Designing a nanobody for a Pseudomonas GntR domain

A lone tryptophan stands out among the charged and small hydrophobic side chains of a helical patch on the target, a GntR C-terminal domain-containing protein from an unclassified Pseudomonas. All structures and outcomes here are computed predictions, untested by experiment.

Target sequence: MAAPDLEQTRQILHARRLTEITLVRLACQQPRRQLQPLRELIAQEREAIARDQRGPAIRLSGEFHLQLAEIAGNGPLAQFLGSLVPLTSLAIAQFEGQARNYCSWQEHSKIIDALQEADAEKAETLMNQHLAHLEQRLLGGL

Starting nanobody: QVQLQESGGGLVQPGGSLRLSCAASGTTISENFMGWYRQAPGKERELVASIESDGKLDYAESVEGRFTISRDNVKNTLYLQMNSLKPEDTAMYYCRDIDLDSWGQGTQVTVSS

Co-folded model of the target and the binder:
Amino acid sequence: MAAPDLEQTRQILHARRLTEITLVRLACQQPRRQLQPLRELIAQEREAIARDQRGPAIRLSGEFHLQLAEIAGNGPLAQFLGSLVPLTSLAIAQFEGQARNYCSWQEHSKIIDALQEADAEKAETLMNQHLAHLEQRLLGGL
Amino acid sequence: QVQLQESGGGLVQPGGSLRLSCAASGTTISENFMGWYRQAPGKERELVASIESDGKLDYAESVEGRFTISRDNVKNTLYLQMNSLKPEDTAMYYCRDIDLDSWGQGTQVTVSS
Repeated sequence: MAAPDLEQTRQILHARRLTEITLVRLACQQPRRQLQPLRELIAQEREAIARDQRGPAIRLSGEFHLQLAEIAGNGPLAQFLGSLVPLTSLAIAQFEGQARNYCSWQEHSKIIDALQEADAEKAETLMNQHLAHLEQRLLGGL
Repeated sequence: QVQLQESGGGLVQPGGSLRLSCAASGTTISENFMGWYRQAPGKERELVASIESDGKLDYAESVEGRFTISRDNVKNTLYLQMNSLKPEDTAMYYCRDIDLDSWGQGTQVTVSS
């Protein structure tokens, strides 16, 4: 799988933002949403970053979004997101140093808190900001 | 601009103790994920100890029980207390702000038998 170029990356991130704000709203509507697996992914990502394990950290950050999509309970949207997240992970891996200071686990933790409160507007705002921050780091630093 | 300045390294006999300091500017140590790393000649750099903003600690298995990470929020300084030093602890020690991926220049610790 070839890493996307800058314009492809912009389009993929835009598609992710449209899709993921919908998915977090759906996740807030799931009365049996299990958030512990998301918190475990954050913990694993933090450990990978502390140990300078860049590849695992990027993979774990992406897995957070895919697990959240499973919680949302819409199979077609989750499958569509599954086609996008690996492409963004490749883009992150290609940018040496530029995305390293990106503190995704802190932003992910705030999204989980909004999911726990079933606060759909807050969850959408936080996810949109998170993906906008990623876009700025990948595209604005060039 | 973040700057991290390590100090406190030196030559010490096995069984001895040292305390490393990392003075920070441009960042607030109490708000960030901070760590001490070491790199021995010919080896990869490894995490020795870390402290999160909420105070959660982690230690490499090889130093647990002997090393203690701490911080002084008034002085904005990170510490590594190293007790019962062994020749295997000989390395260049680095302070890192993990959230900002900022590194100090390092301080040498040499444990000579």

Residues are numbered sequentially along each chain, without an antibody numbering scheme. Mutations are always in the nanobody, and each variant is built from, and compared with, the best design so far.

1. Problem: What do E52->Q in CDR2 and L100->I in CDR3 do? Solution: The pair is expected to help and is carried forward. The starting design has no reliable pose, whereas the variant settles with Q52 grazing target R46 and I100 making no lasting contact. Such sparse contacts do not reveal which mutation matters.

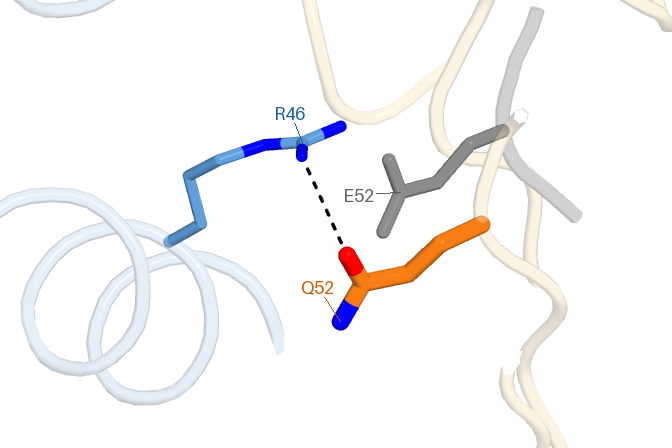
E52->Q near target R46, with the old side chain gray, the new one orange and target residues blue. Each close-up shows one of several predicted models, with close polar atoms joined by dashes; the description keeps to bonds found in a majority of the models.

2. Problem: How do Y59->L in CDR2 and R96->K in CDR3 fare? Solution: They are computed to be strongly unfavorable and are dropped. Y59 only brushed target R51, and R96 brushed target I49, A50 and D52. The variant has no reliable pose, a loss these light contacts hardly explain.

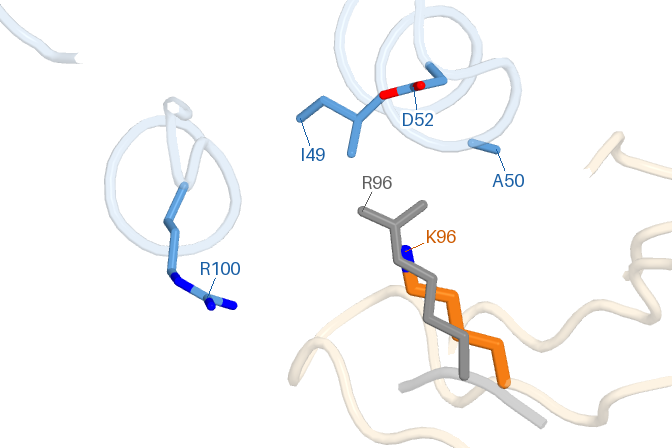
R96->K with target I49, A50, D52 and R100.

3. Problem: What follows from F33->L in CDR1 and K56->R in CDR2? Solution: The variant is predicted to bind much more tightly and becomes the best design so far. Where K56 skimmed target E47, R56 forms salt bridges with target E40 and E47 and packs against A43 and E47. L33 keeps the contact with target R46 but loses A50. The pose shifts, letting Q52 pack on target A43 and hydrogen-bond to its backbone, while the Y59 backbone bonds to target R51. Either mutation could contribute.

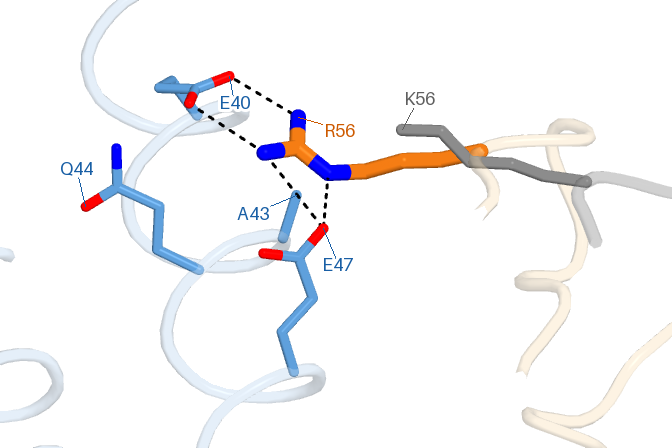
K56->R with target E40, A43, Q44 and E47.

4. Problem: What does R56->N do in CDR2? Solution: It is expected to hurt badly, so R56 stays. The model can no longer place the nanobody with confidence. Short, neutral asparagine cannot form salt bridges with target E40 and E47, which probably anchor this loop.

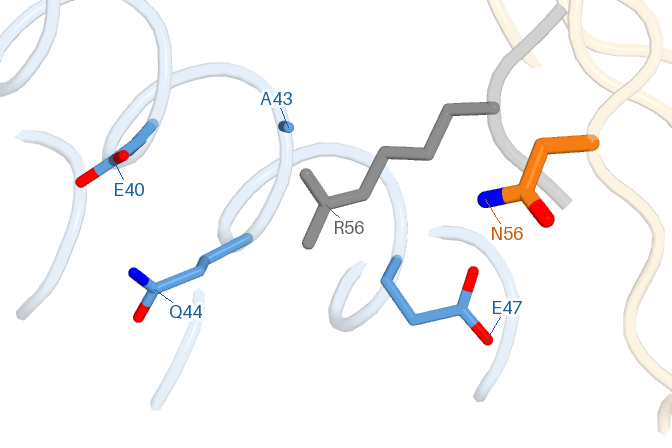
R56->N with target E40, A43, Q44 and E47.

5. Problem: What about L33->E in CDR1 with D58->E in CDR2? Solution: Much weaker binding is predicted, and neither is kept. L33 rested on target R46, while D58 formed a salt bridge with target R51 and lay against the like-charged E47. No reliable pose remains. Putting charge into a hydrophobic contact may be costly, but the two effects are not separated.

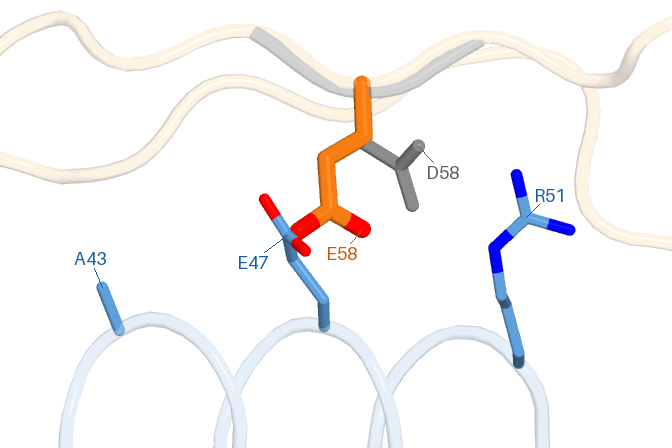
D58->E laid onto the earlier design's pose, with target A43, E47 and R51.

6. Problem: What happens with Y59->K in CDR2? Solution: Predicted binding is essentially unchanged, and Y59 stays. Both residues hydrogen-bond to target R51 through their backbone, which likely explains why this side-chain swap matters so little.

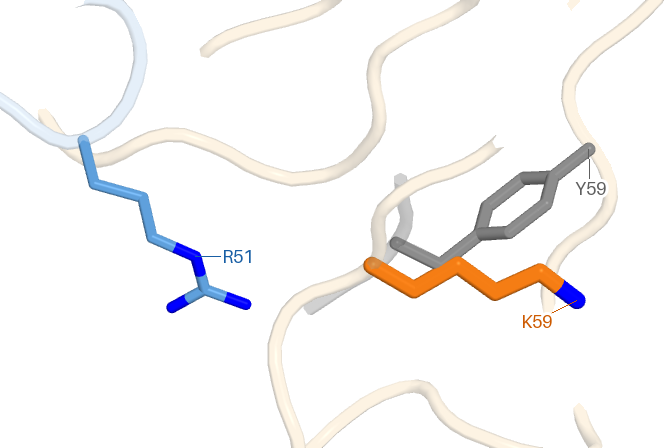
Y59->K beside target R51.

7. Problem: How do D58->K in CDR2 and I100->H in CDR3 perform? Solution: The combination is computed to be highly unfavorable and is discarded. The pose becomes uncertain. Lysine would replace the salt bridge to target R51 with repulsion, making it the likelier cause, since I100 had no steady contact.

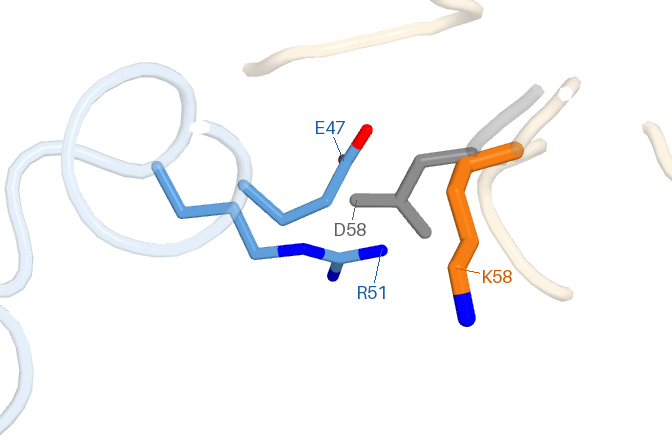
D58->K with target E47 and R51.

8. Problem: What is the effect of I98->V in CDR3? Solution: Tighter binding is predicted, making this the best design so far. Valine packs on target A50 as isoleucine did, and nanobody L33 now reaches A50 too. Removing one carbon may let the two hydrophobic side chains fit around that small alanine.

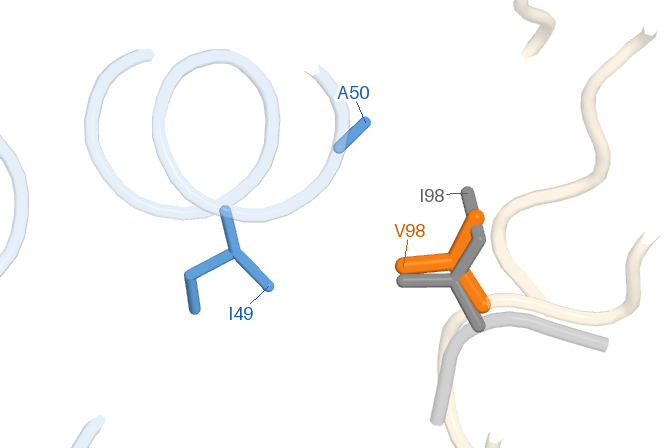
I98->V with target I49 and A50.

9. Problem: What comes of D58->N in CDR2 with I100->E in CDR3? Solution: They are expected to hurt and are left behind. N58 removes the like-charge pairing with target E47 but reduces the salt bridge with target R51 to a hydrogen bond. Nanobody S50 gains a hydrogen bond to target E47, while R56 loses its hold on that glutamate and L33 leaves target A50. E100 makes no steady contact.

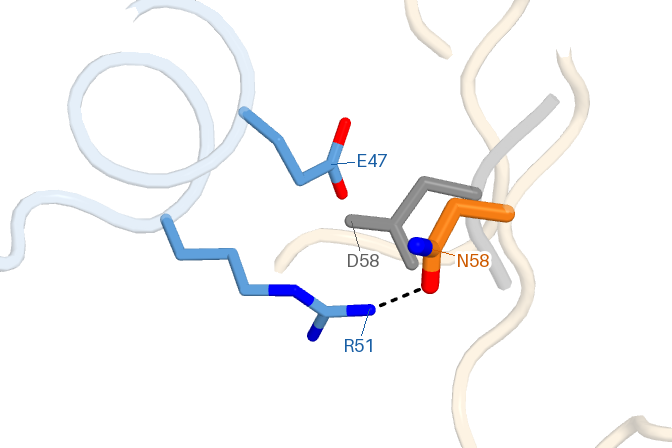
D58->N with target E47 and R51.

10. Problem: What does R56->K change in CDR2? Solution: This variant is predicted to bind more weakly, so arginine remains. Lysine keeps target E40 and A43 but loses E47, and D58 also stops packing on that residue. Arginine's broad guanidinium group seems better able to span two glutamates.

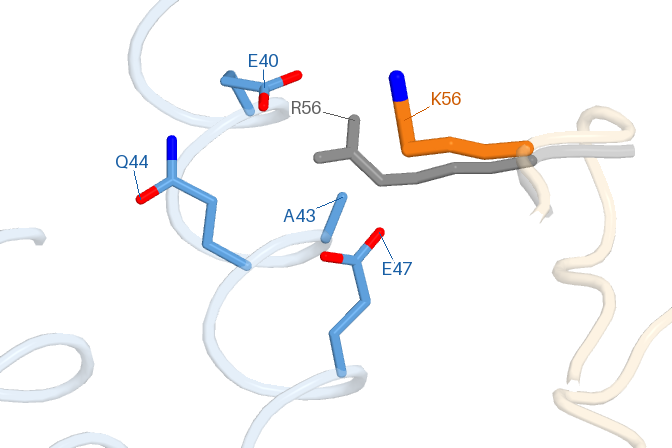
R56->K with target E40, A43, Q44 and E47.

11. Problem: How does D58->E in CDR2 fare alone? Solution: It is computed to be unfavorable and is not kept. E58 retains aspartate's contacts, and nanobody S50 and Q52 gain hydrogen bonds to target E47. However, R56 loses its salt bridge and packing with that glutamate, and L33 loses target A50. The longer side chain apparently unsettles its neighbors.

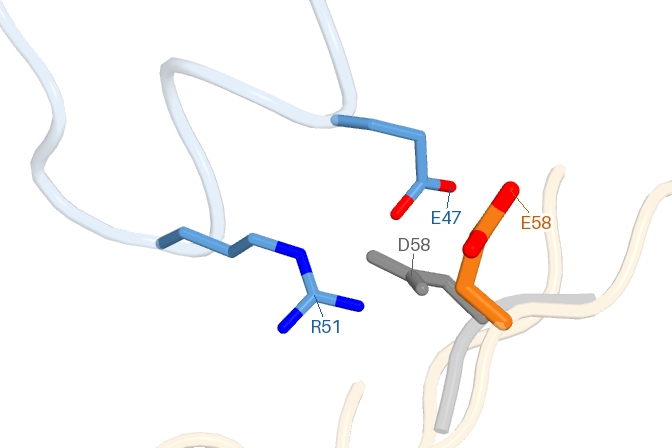
D58->E with target E47 and R51.

12. Problem: What results from L33->F in CDR1 and I100->L in CDR3? Solution: These two reversions are expected to hurt greatly and are dropped. F33 packs on target E47 as well as R46 and A50, while position 100 still has no steady contact. The ring may crowd the site, though its effect is not isolated.

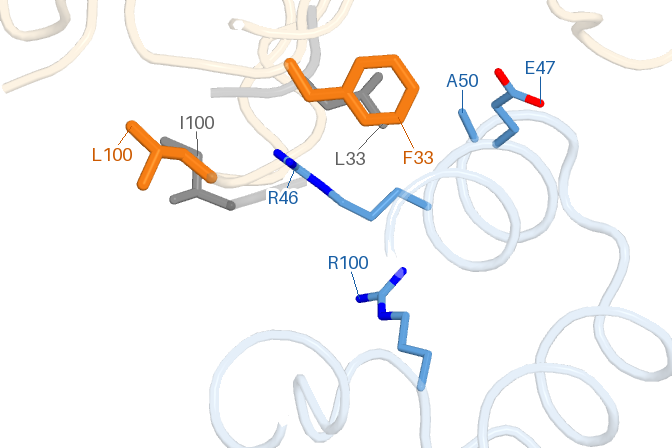
L33->F and I100->L with target R46, E47, A50 and R100.

13. Problem: What about L33->Y in CDR1? Solution: Predicted binding is far weaker, and L33 stays. Leucine sat against target R46 and A50, but with tyrosine no dependable pose emerges. Together with the phenylalanine variant, this suggests that an aromatic ring is too bulky here.

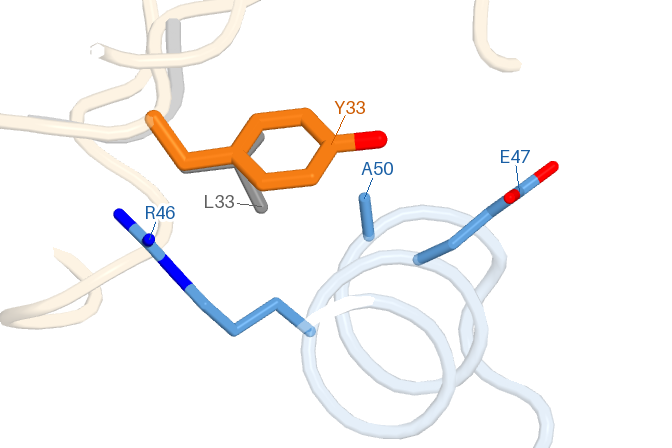
L33->Y with target R46, E47 and A50.

14. Problem: What happens with D99->A in CDR3? Solution: The mutation is computed to be very unfavorable and is rejected. D99 formed a salt bridge with target R46 and packed on target W105. Alanine loses the bridge and only grazes the tryptophan, and L33 slips off target A50. Aspartate probably secures CDR3 through both charge and packing.

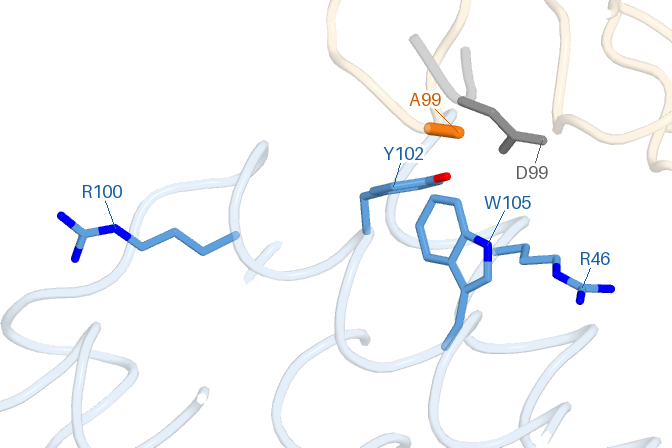
D99->A with target R46, R100, Y102 and W105.

15. Problem: How do D58->Y and Y59->F in CDR2 fare? Solution: Weaker binding is predicted, so neither is adopted. Y58 packs on target E47 and R51, but a hydrogen bond replaces the salt bridge to R51. F59 lacks the earlier backbone bond, and R56 again loses target E47. The added packing apparently cannot offset these losses.

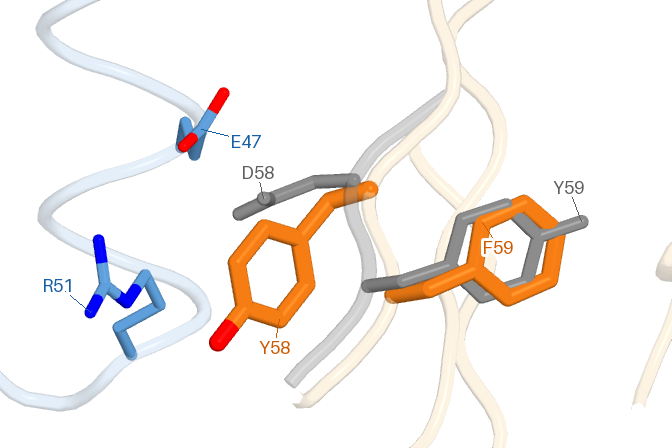
D58->Y and Y59->F with target E47 and R51.

16. Problem: What do Q52->D in CDR2 and I100->S in CDR3 do? Solution: They are expected to hurt severely and are set aside. Position 52 gives up target A43 for packing and a salt bridge with target R46, while S100 has no steady contact. In the shifted pose, nanobody E31, R96 and V98 gain contacts with target Q106, D52 and I49, respectively. Meanwhile L33 loses target A50, R56 stops packing on target E47, and Y59 loses its bond to target R51. The new salt bridges may come at the price of a poorer overall fit.

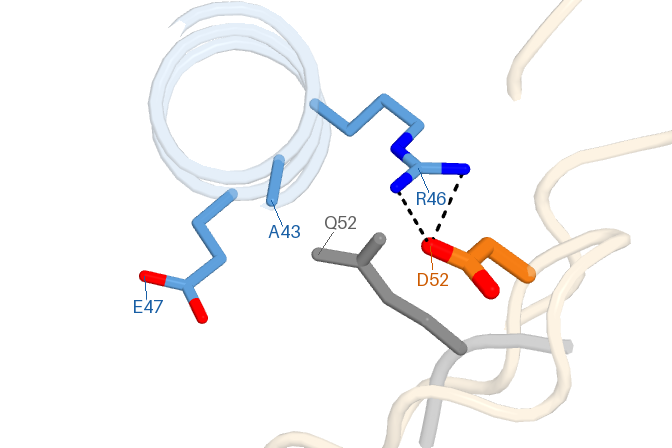
Q52->D with target A43, R46 and E47.

17. Problem: What follows from D99->R and D101->F in CDR3? Solution: The variant is predicted to bind far more weakly and is discarded. It has no reliable pose. R99 would put a positive charge where aspartate paired with target R46, a likely source of repulsion. D101 only brushed target R100, and its share is unknown.

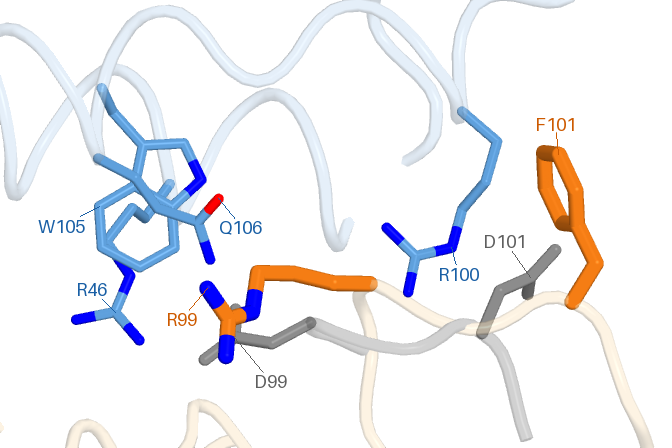
D99->R and D101->F laid onto the earlier design's pose, with target R46, R100, W105 and Q106.

18. Problem: What about L33->E in CDR1 with D99->G in CDR3? Solution: This pair is computed to be strongly unfavorable and is not kept. The nanobody cannot be placed with confidence. Glycine offers no side chain to target R46 or W105, and glutamate is probably a poor substitute for leucine against target A50. Either could be responsible.

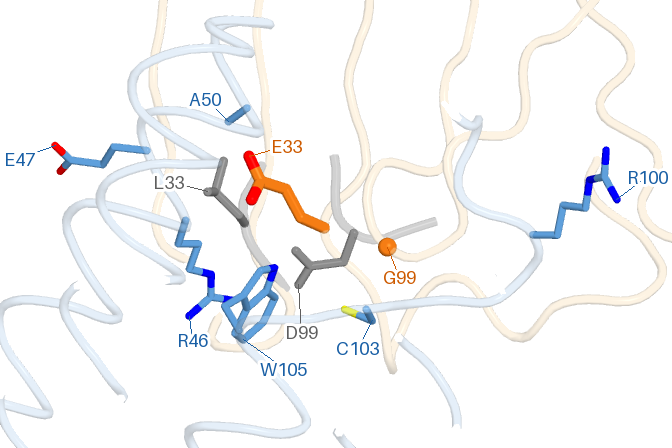
L33->E and D99->G with target R46, E47, A50, R100, C103 and W105.

The best design overall is variant 8, carrying F33->L, E52->Q, K56->R, I98->V and L100->I. It has a confidently modelled interface and is predicted to bind much more tightly than the start.

Final nanobody: QVQLQESGGGLVQPGGSLRLSCAASGTTISENLMGWYRQAPGKERELVASIQSDGRLDYAESVEGRFTISRDNVKNTLYLQMNSLKPEDTAMYYCRDVDIDSWGQGTQVTVSS

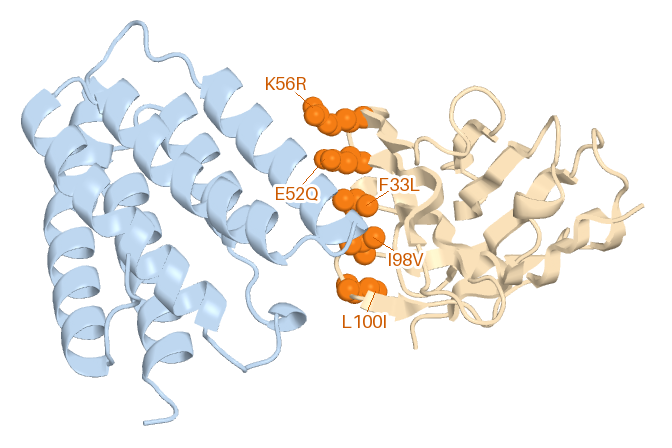
The final complex, with the target pale blue, the nanobody pale orange and side chains that differ from the start as orange spheres.

The predictions favor three well-placed charges on the nanobody: R56 spanning target E40 and E47, D58 pairing with target R51, and D99 pairing with target R46 while resting on W105. Around target A50 they favor compact hydrophobic side chains, L33 and V98, alongside the unchanged framework residues L47, which packs there, and Y37, which bonds to the alanine's backbone. Neutral Q52 suits target A43. Position 59 binds through its backbone and tolerates lysine, while position 100 makes no steady contact.

The predictions argue against aromatic or acidic residues at 33, removing or reversing the three charges, and even conservative swaps at 56 and 58. Extra contacts are not enough: variants that gain some while loosening R56 from target E47 are all predicted to bind more weakly.